Biochemist: A leucine on a helix lies beside an exposed strand at this site. The target is a dinitrogenase iron-molybdenum cofactor biosynthesis domain-containing protein from Thiomicrorhabdus.

Its sequence is: MKIAISSIDGKTICGDAGSCQGFLIYEISTNQTIHQTYIELSREQILKNLTTPISDIPDHPLTDINAFITQSIEKELQSRLESDDIKVVKTKDHEPLMALNQIELTCH

The starting 82-residue minibinder is: GPREVEYKVFKTKKDAIAYVKKKYRELADEEGALSEEEYKEIISKIESAKDAKIYVIKQDPGGIVREVIPIKDPSKVLLLLQ

How do they meet?

Structural biologist: The binder's first strand pairs with the target's strand from Gln32 to Gln36. Its third strand reaches that leucine, Leu97, and its third helix lies against target Ile28 and Asn101. All structures and binding effects here are computed, so experiments might show otherwise.

Biochemist: What does L79S do?

Structural biologist: Predicted binding is essentially unchanged. Neither leucine nor serine at this third-helix position keeps a lasting contact with the target, and the parent sequence stays.

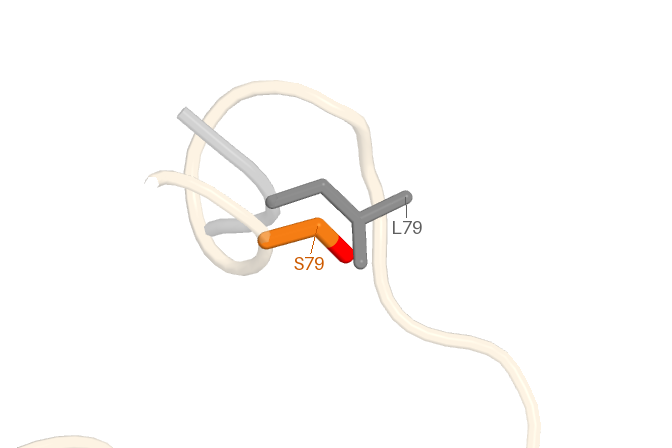
L79S, with the old side chain gray and the new orange; target residues, blue in other close-ups, are too distant to appear. Each close-up shows one of several predicted models, with close polar atoms joined by dashes; the discussion ignores those that don't recur across predictions.

Biochemist: And E6R+Y7R?

Structural biologist: That mutant is predicted to bind far more weakly and is dropped. In the binder's first strand, Glu6 hydrogen-bonds to target His35, while Tyr7 rests against target Ile34, Gln36 and Leu97. With the arginines, the binder has no reliable placement. A charge may suit Tyr7's largely nonpolar surroundings poorly, but either substitution could contribute.

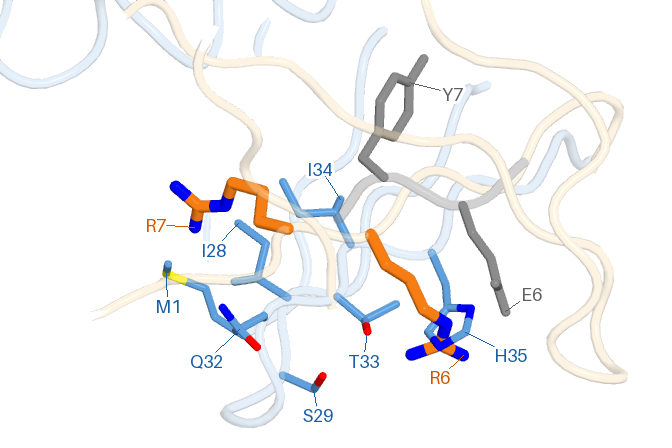
E6R+Y7R laid onto the parent's pose, near target Thr33, Ile34 and His35.

Biochemist: How about V5G+F10N?

Structural biologist: It is predicted to impair binding, so neither substitution stays. Binder Val5 pairs its backbone with target Gln36 and leans against it, while binder Phe10 only grazes target Gln32. The mutant's docking is uncertain. Glycine's flexibility may loosen the first strand, though its effect isn't isolated.

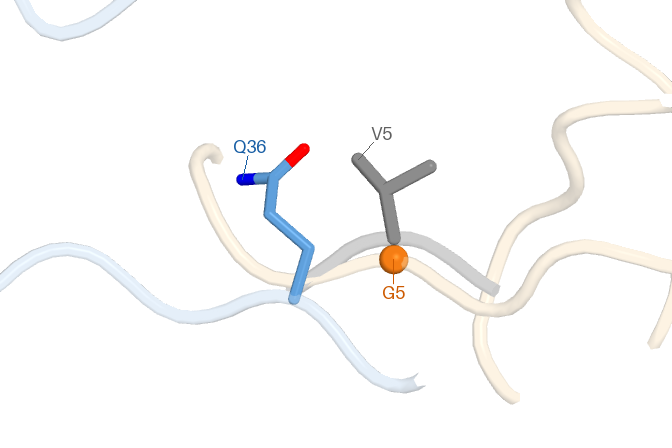
V5G beside target Gln36.

Biochemist: What happens with Q82N?

Structural biologist: It is predicted to bind about as well, and isn't adopted. The binder's terminal residue just brushes target Gln32 with either amide. A new contact between binder Glu4 and target His35 brings no evident benefit.

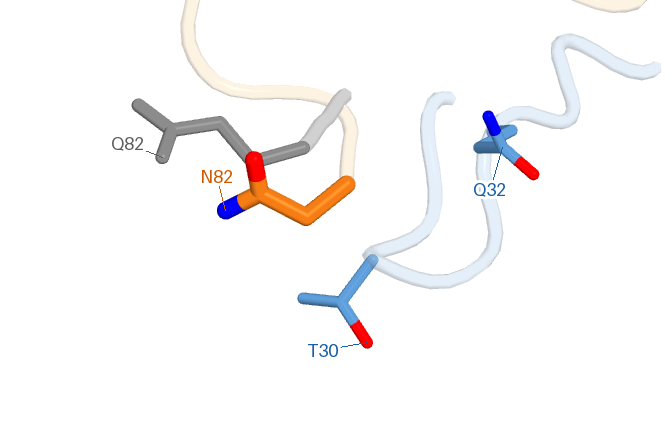
Q82N near target Thr30 and Gln32.

Biochemist: And I71F+P74A?

Structural biologist: This pair is predicted to stabilize the complex and enters the parent sequence. On the binder's third strand, Ile71 touches target Met98, whereas phenylalanine also reaches target Leu97 and Asn101. Binder loop residue 74 skims Asn101 as either proline or alanine. The ring's wider coverage of the helix is a plausible explanation, although the substitutions arrive together.

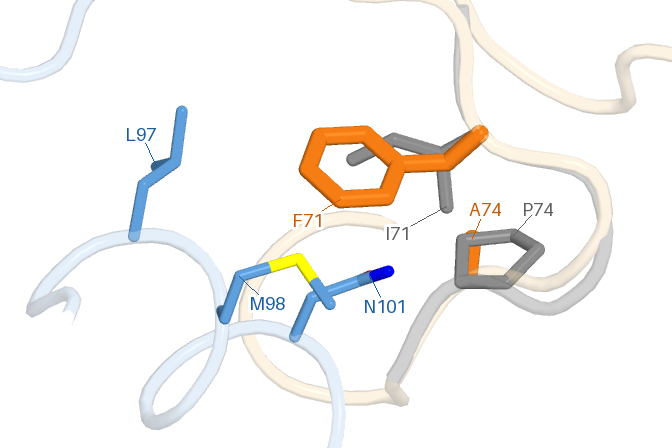
I71F+P74A with target Leu97, Met98 and Asn101.

Biochemist: What about P2F+E6Q?

Structural biologist: It is predicted to bind worse and is set aside. Binder loop residue 2 has no persistent target contact either way, and Gln6 lies against target His35 as Glu6 does. The contacts don't explain the loss.

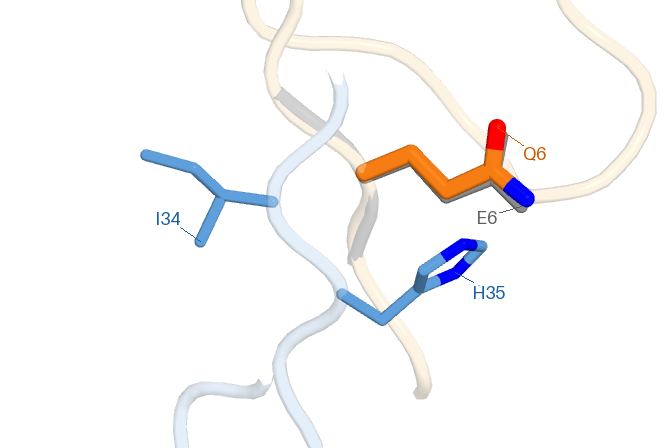
E6Q beside target Ile34 and His35.

Biochemist: How does R3A+I54Q fare?

Structural biologist: It is predicted to diminish binding, so the parent sequence stands. Binder Arg3, in the opening loop, rests on target Tyr38, which alanine hardly reaches. On the binder's second strand, Gln54 turns a glancing contact with target Asn101 into a hydrogen bond, but binder Ser75 loses its backbone bond to that residue. The losses may outweigh the gain.

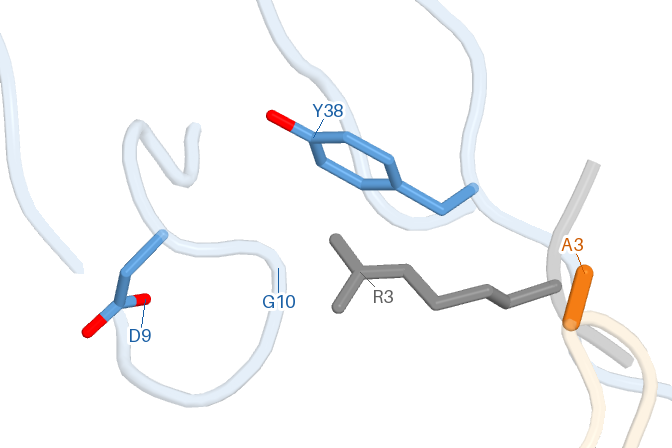
R3A near target Asp9, Gly10 and Tyr38.

Biochemist: And V5A+V56L?

Structural biologist: This mutant is predicted to bind more tightly and becomes the parent sequence. Binder Ala5 preserves valine's backbone pairing and packing with target Gln36. On the binder's second strand, Leu56 settles against target Leu97, which the shorter valine scarcely reaches. Binder Val9 and Ile69 also gain packing against target Ile34 and Leu97, respectively. Fuller nonpolar contact may explain the pair's advantage.

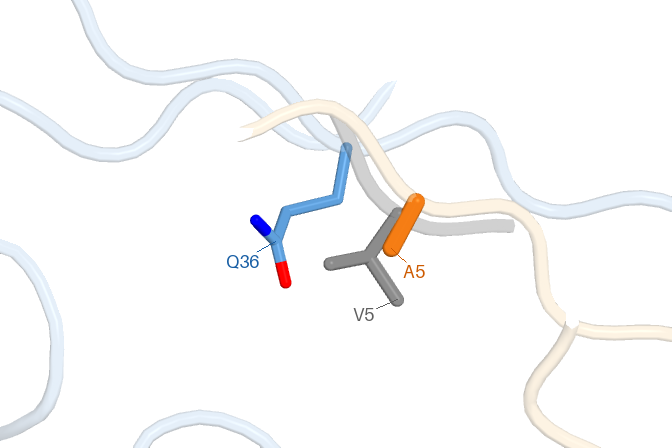
V5A beside target Gln36.

Biochemist: What comes of R3W+L56Q?

Structural biologist: It is predicted to destabilize the complex severely and is discarded. In the parent sequence, Arg3 contacts target Gln36 and Tyr38, and Leu56 covers target Leu97. The mutant cannot be placed with confidence. A polar amide beside Leu97 could be costly, as could the bulky tryptophan.

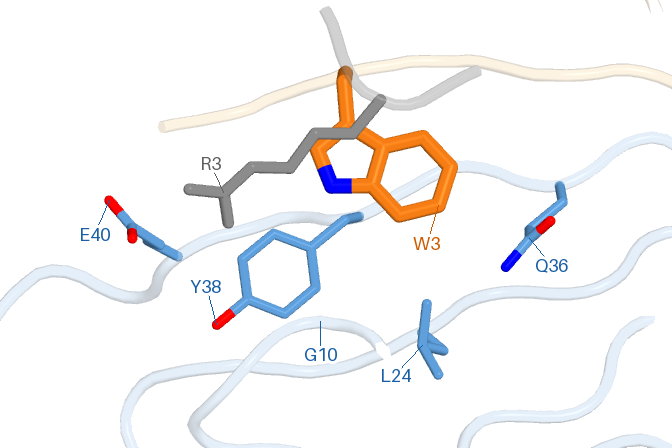
R3W near target Gly10, Gln36 and Tyr38.

Biochemist: And Y7R+I54N?

Structural biologist: It is predicted to bind much worse, and isn't kept. Binder Tyr7 lies against target Ile34 and Leu97 and hydrogen-bonds to target Gln36, while binder Ile54 merely grazes target Asn101. No dependable arrangement emerges. Both mutants containing Y7R behave this way, which casts suspicion on losing the tyrosine.

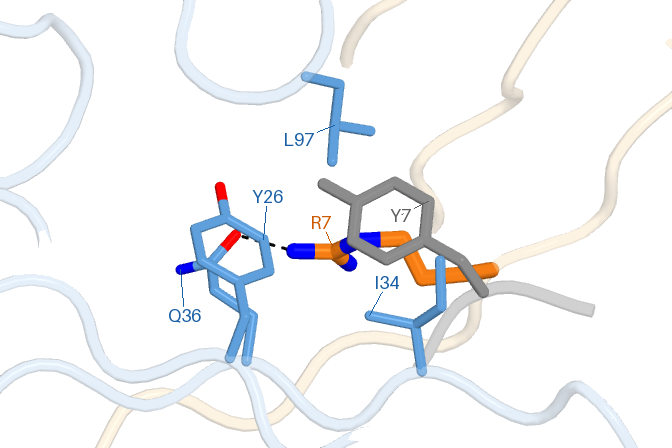
Y7R among target Tyr26, Ile34, Gln36 and Leu97.

Biochemist: What does L79S do in the current parent sequence?

Structural biologist: Again it is predicted to leave binding much the same. Neither side chain steadily engages the target, and leucine stays.

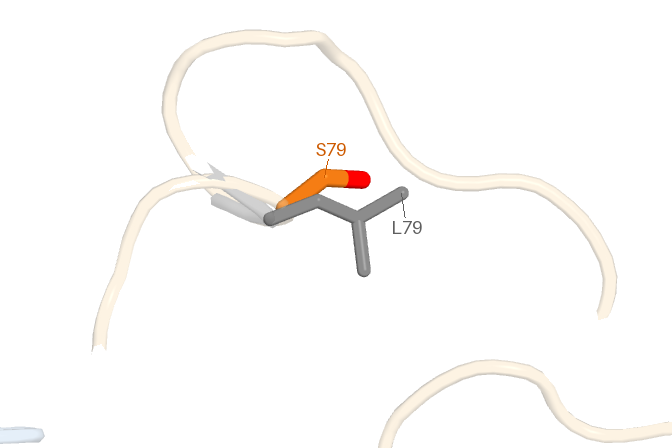
L79S, with no target residue near enough to draw.

Biochemist: How about V77L?

Structural biologist: It is predicted to improve binding and is carried forward. In the binder's third helix, Val77 touches target Met1, Ile28, Ile103 and Leu105. Leucine instead meets target Ile34 and Asn101, and the backbones of binder Leu77 and Lys76 now hydrogen-bond to Asn101. Binder Leu80 takes up contact with target Met1 and Ile28. The helix seems to reseat favorably, even though binder Val9 and Ile69 give up contacts.

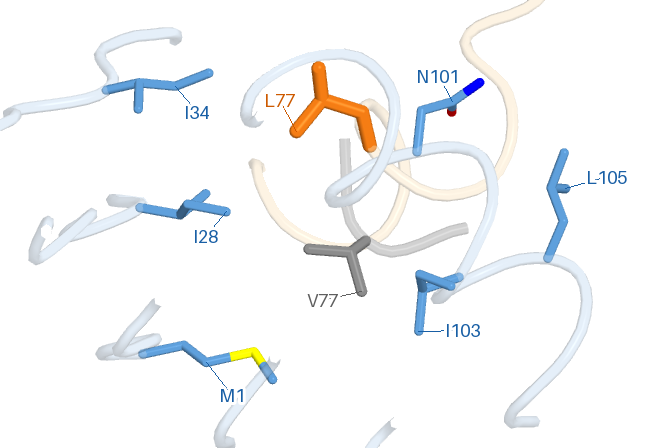
V77L with target Met1, Ile28, Ile34, Asn101, Ile103 and Leu105.

Biochemist: And K76N+L81E?

Structural biologist: This mutant is predicted to bind more weakly, so it is dropped. Binder Lys76 contacts target Asn101 and Glu104, and binder Leu81 sits against target Ile28, Gln32 and Ile34. Neither replacement holds a contact, and binder Leu77 lets go of Asn101. Removing a positive charge near Glu104 and bringing a negative one to the isoleucines may both loosen the third helix, despite gains elsewhere.

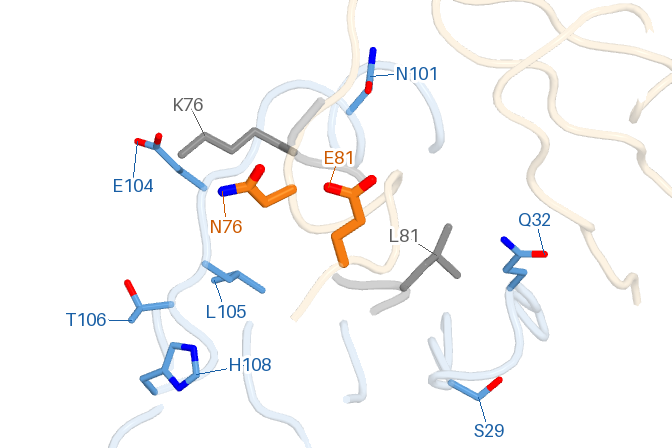
K76N+L81E near target Gln32, Asn101 and Glu104.

Biochemist: What about R3Y+K8T?

Structural biologist: The pair is predicted to boost binding and joins the parent sequence. Binder Arg3 at this stage hydrogen-bonds to the backbones of target Asp9 and Tyr38. Tyrosine instead lies against target Gly10 and Tyr38, with a backbone bond to Gln36. In the binder's first strand, Thr8 gives up lysine's hydrogen bond to target Thr33. Aromatic packing may more than compensate, but neither substitution appears alone.

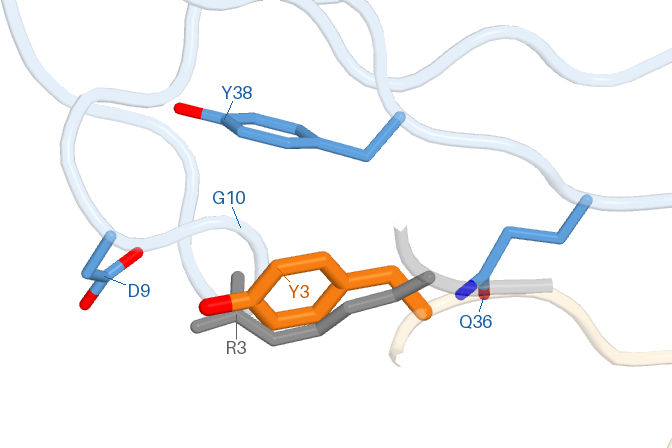
R3Y with target Asp9, Gly10, Gln36 and Tyr38.

Biochemist: How does A74V+L77Q fare?

Structural biologist: It is predicted to impair binding greatly and is rejected. Binder residue 74 still only skims target Asn101. Binder Gln77 trades leucine's hold on Asn101 for target Met1 and Leu105, nonpolar partners that probably suit an amide poorly. Binder Lys76 also loses target Asn101 and Gln102, and new hydrogen bonds from binder Ser75 and Val9 apparently cannot compensate.

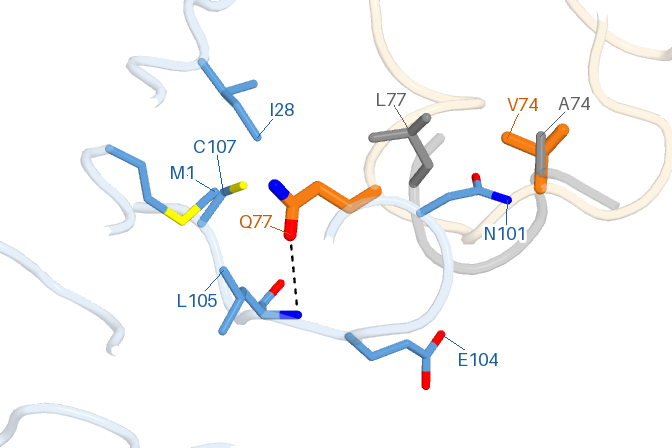
A74V+L77Q, with the old binder laid onto the new pose, near target Met1, Asn101 and Leu105.

Biochemist: And A5K+Y7V?

Structural biologist: That mutant is predicted to bind far worse, leaving the parent sequence as it is. Both positions keep their backbone pairing, and binder Lys5 touches target Gln36 as alanine does. Binder Val7 retains target Ile34 but loses tyrosine's contacts with target Leu97 and Gln36. Strand pairing alone seems insufficient, though the lysine may also contribute.

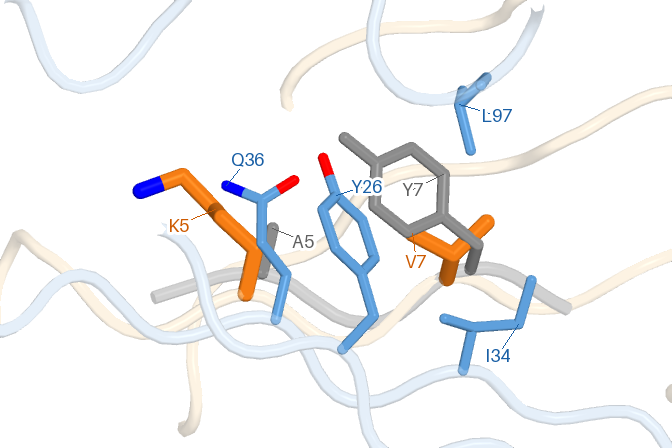
A5K+Y7V with target Tyr26, Ile34, Gln36 and Leu97.

Biochemist: What happens with E6D+D73F?

Structural biologist: It is predicted to destabilize the complex and isn't retained. Binder Asp6 swaps glutamate's packing against target Thr33 for a hydrogen bond to His35. In the binder's loop, Phe73 keeps the backbone bond to target Asn101 and adds packing there and on target Met98 and Gln102. Among other shifts, however, binder Tyr7 loses packing against target Ile34, and binder Lys76 its bond to Asn101. The added contacts may displace more useful ones.

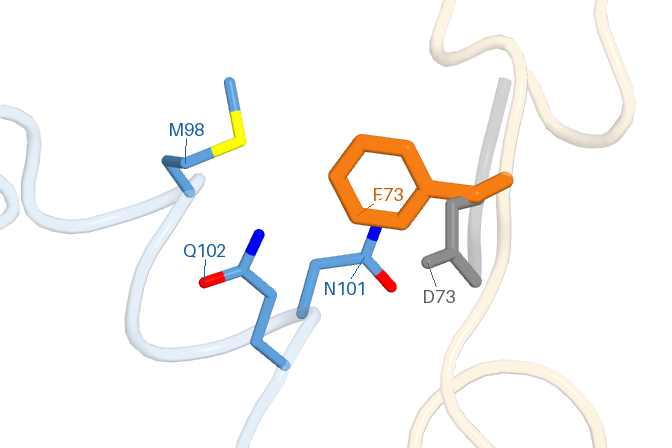
D73F beside target Met98, Asn101 and Gln102.

Biochemist: And A74P?

Structural biologist: Restoring proline is predicted to make little difference, so alanine stays. Either residue just brushes target Asn101, although binder Phe71 slips off target Leu97 in the mutant. This suggests that I71F supplies the gain in I71F+P74A.

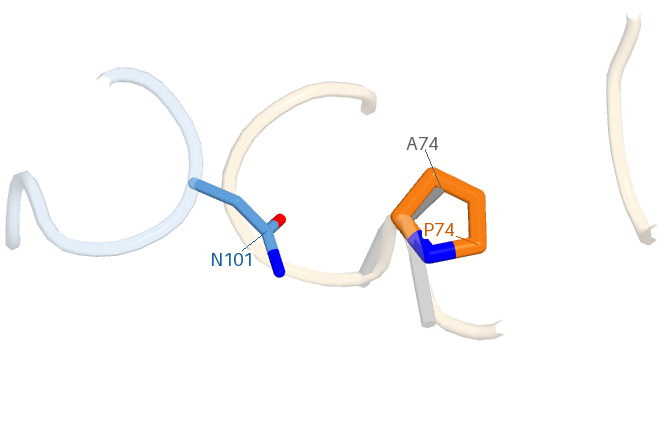
A74P beside target Asn101.

Biochemist: Which design comes out best?

Structural biologist: The one carrying R3Y+V5A+K8T+V56L+I71F+P74A+V77L. It is predicted to bind far more tightly than the start, with a confidently modelled interface.

Its sequence is: GPYEAEYTVFKTKKDAIAYVKKKYRELADEEGALSEEEYKEIISKIESAKDAKIYLIKQDPGGIVREVIPFKDASKLLLLLQ

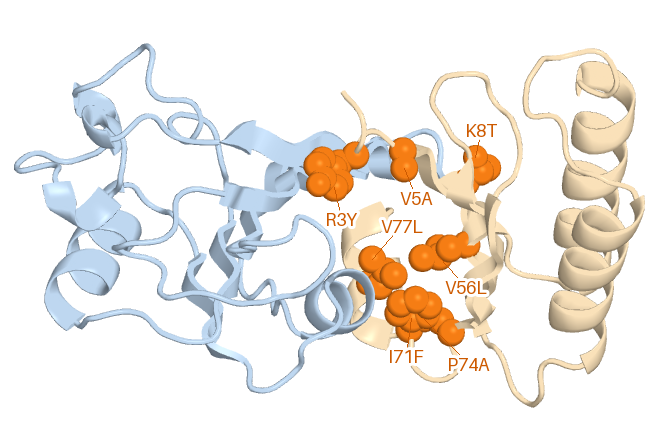
The final complex, with the target pale blue, the binder pale orange and side chains that differ from the start as orange spheres.

Biochemist: So what does this target want from a binder?

Structural biologist: The predictions favor a strand whose backbone at positions 5, 7 and 9 pairs with target Gln36, Ile34 and Gln32. Alanine suffices at 5, while tyrosine at 7 bridges the target's strand and Leu97. They also favor binder Leu56 and Phe71 against the target's helix, and binder Tyr3 against target Gly10 and Tyr38, though these preferences come from paired substitutions.

In the binder's third helix, they favor Leu77 at target Asn101, with nearby backbone groups bonding to that asparagine, and Lys76 forming a salt bridge with target Glu104. Binder Leu80 and Leu81 cover the nonpolar patch around target Ile28, while binder positions 79 and 82 tolerate the substitutions tried. The predictions argue against replacing Tyr7, putting glycine in the pairing strand, or placing polar or charged side chains at binder positions 56, 77 and 81.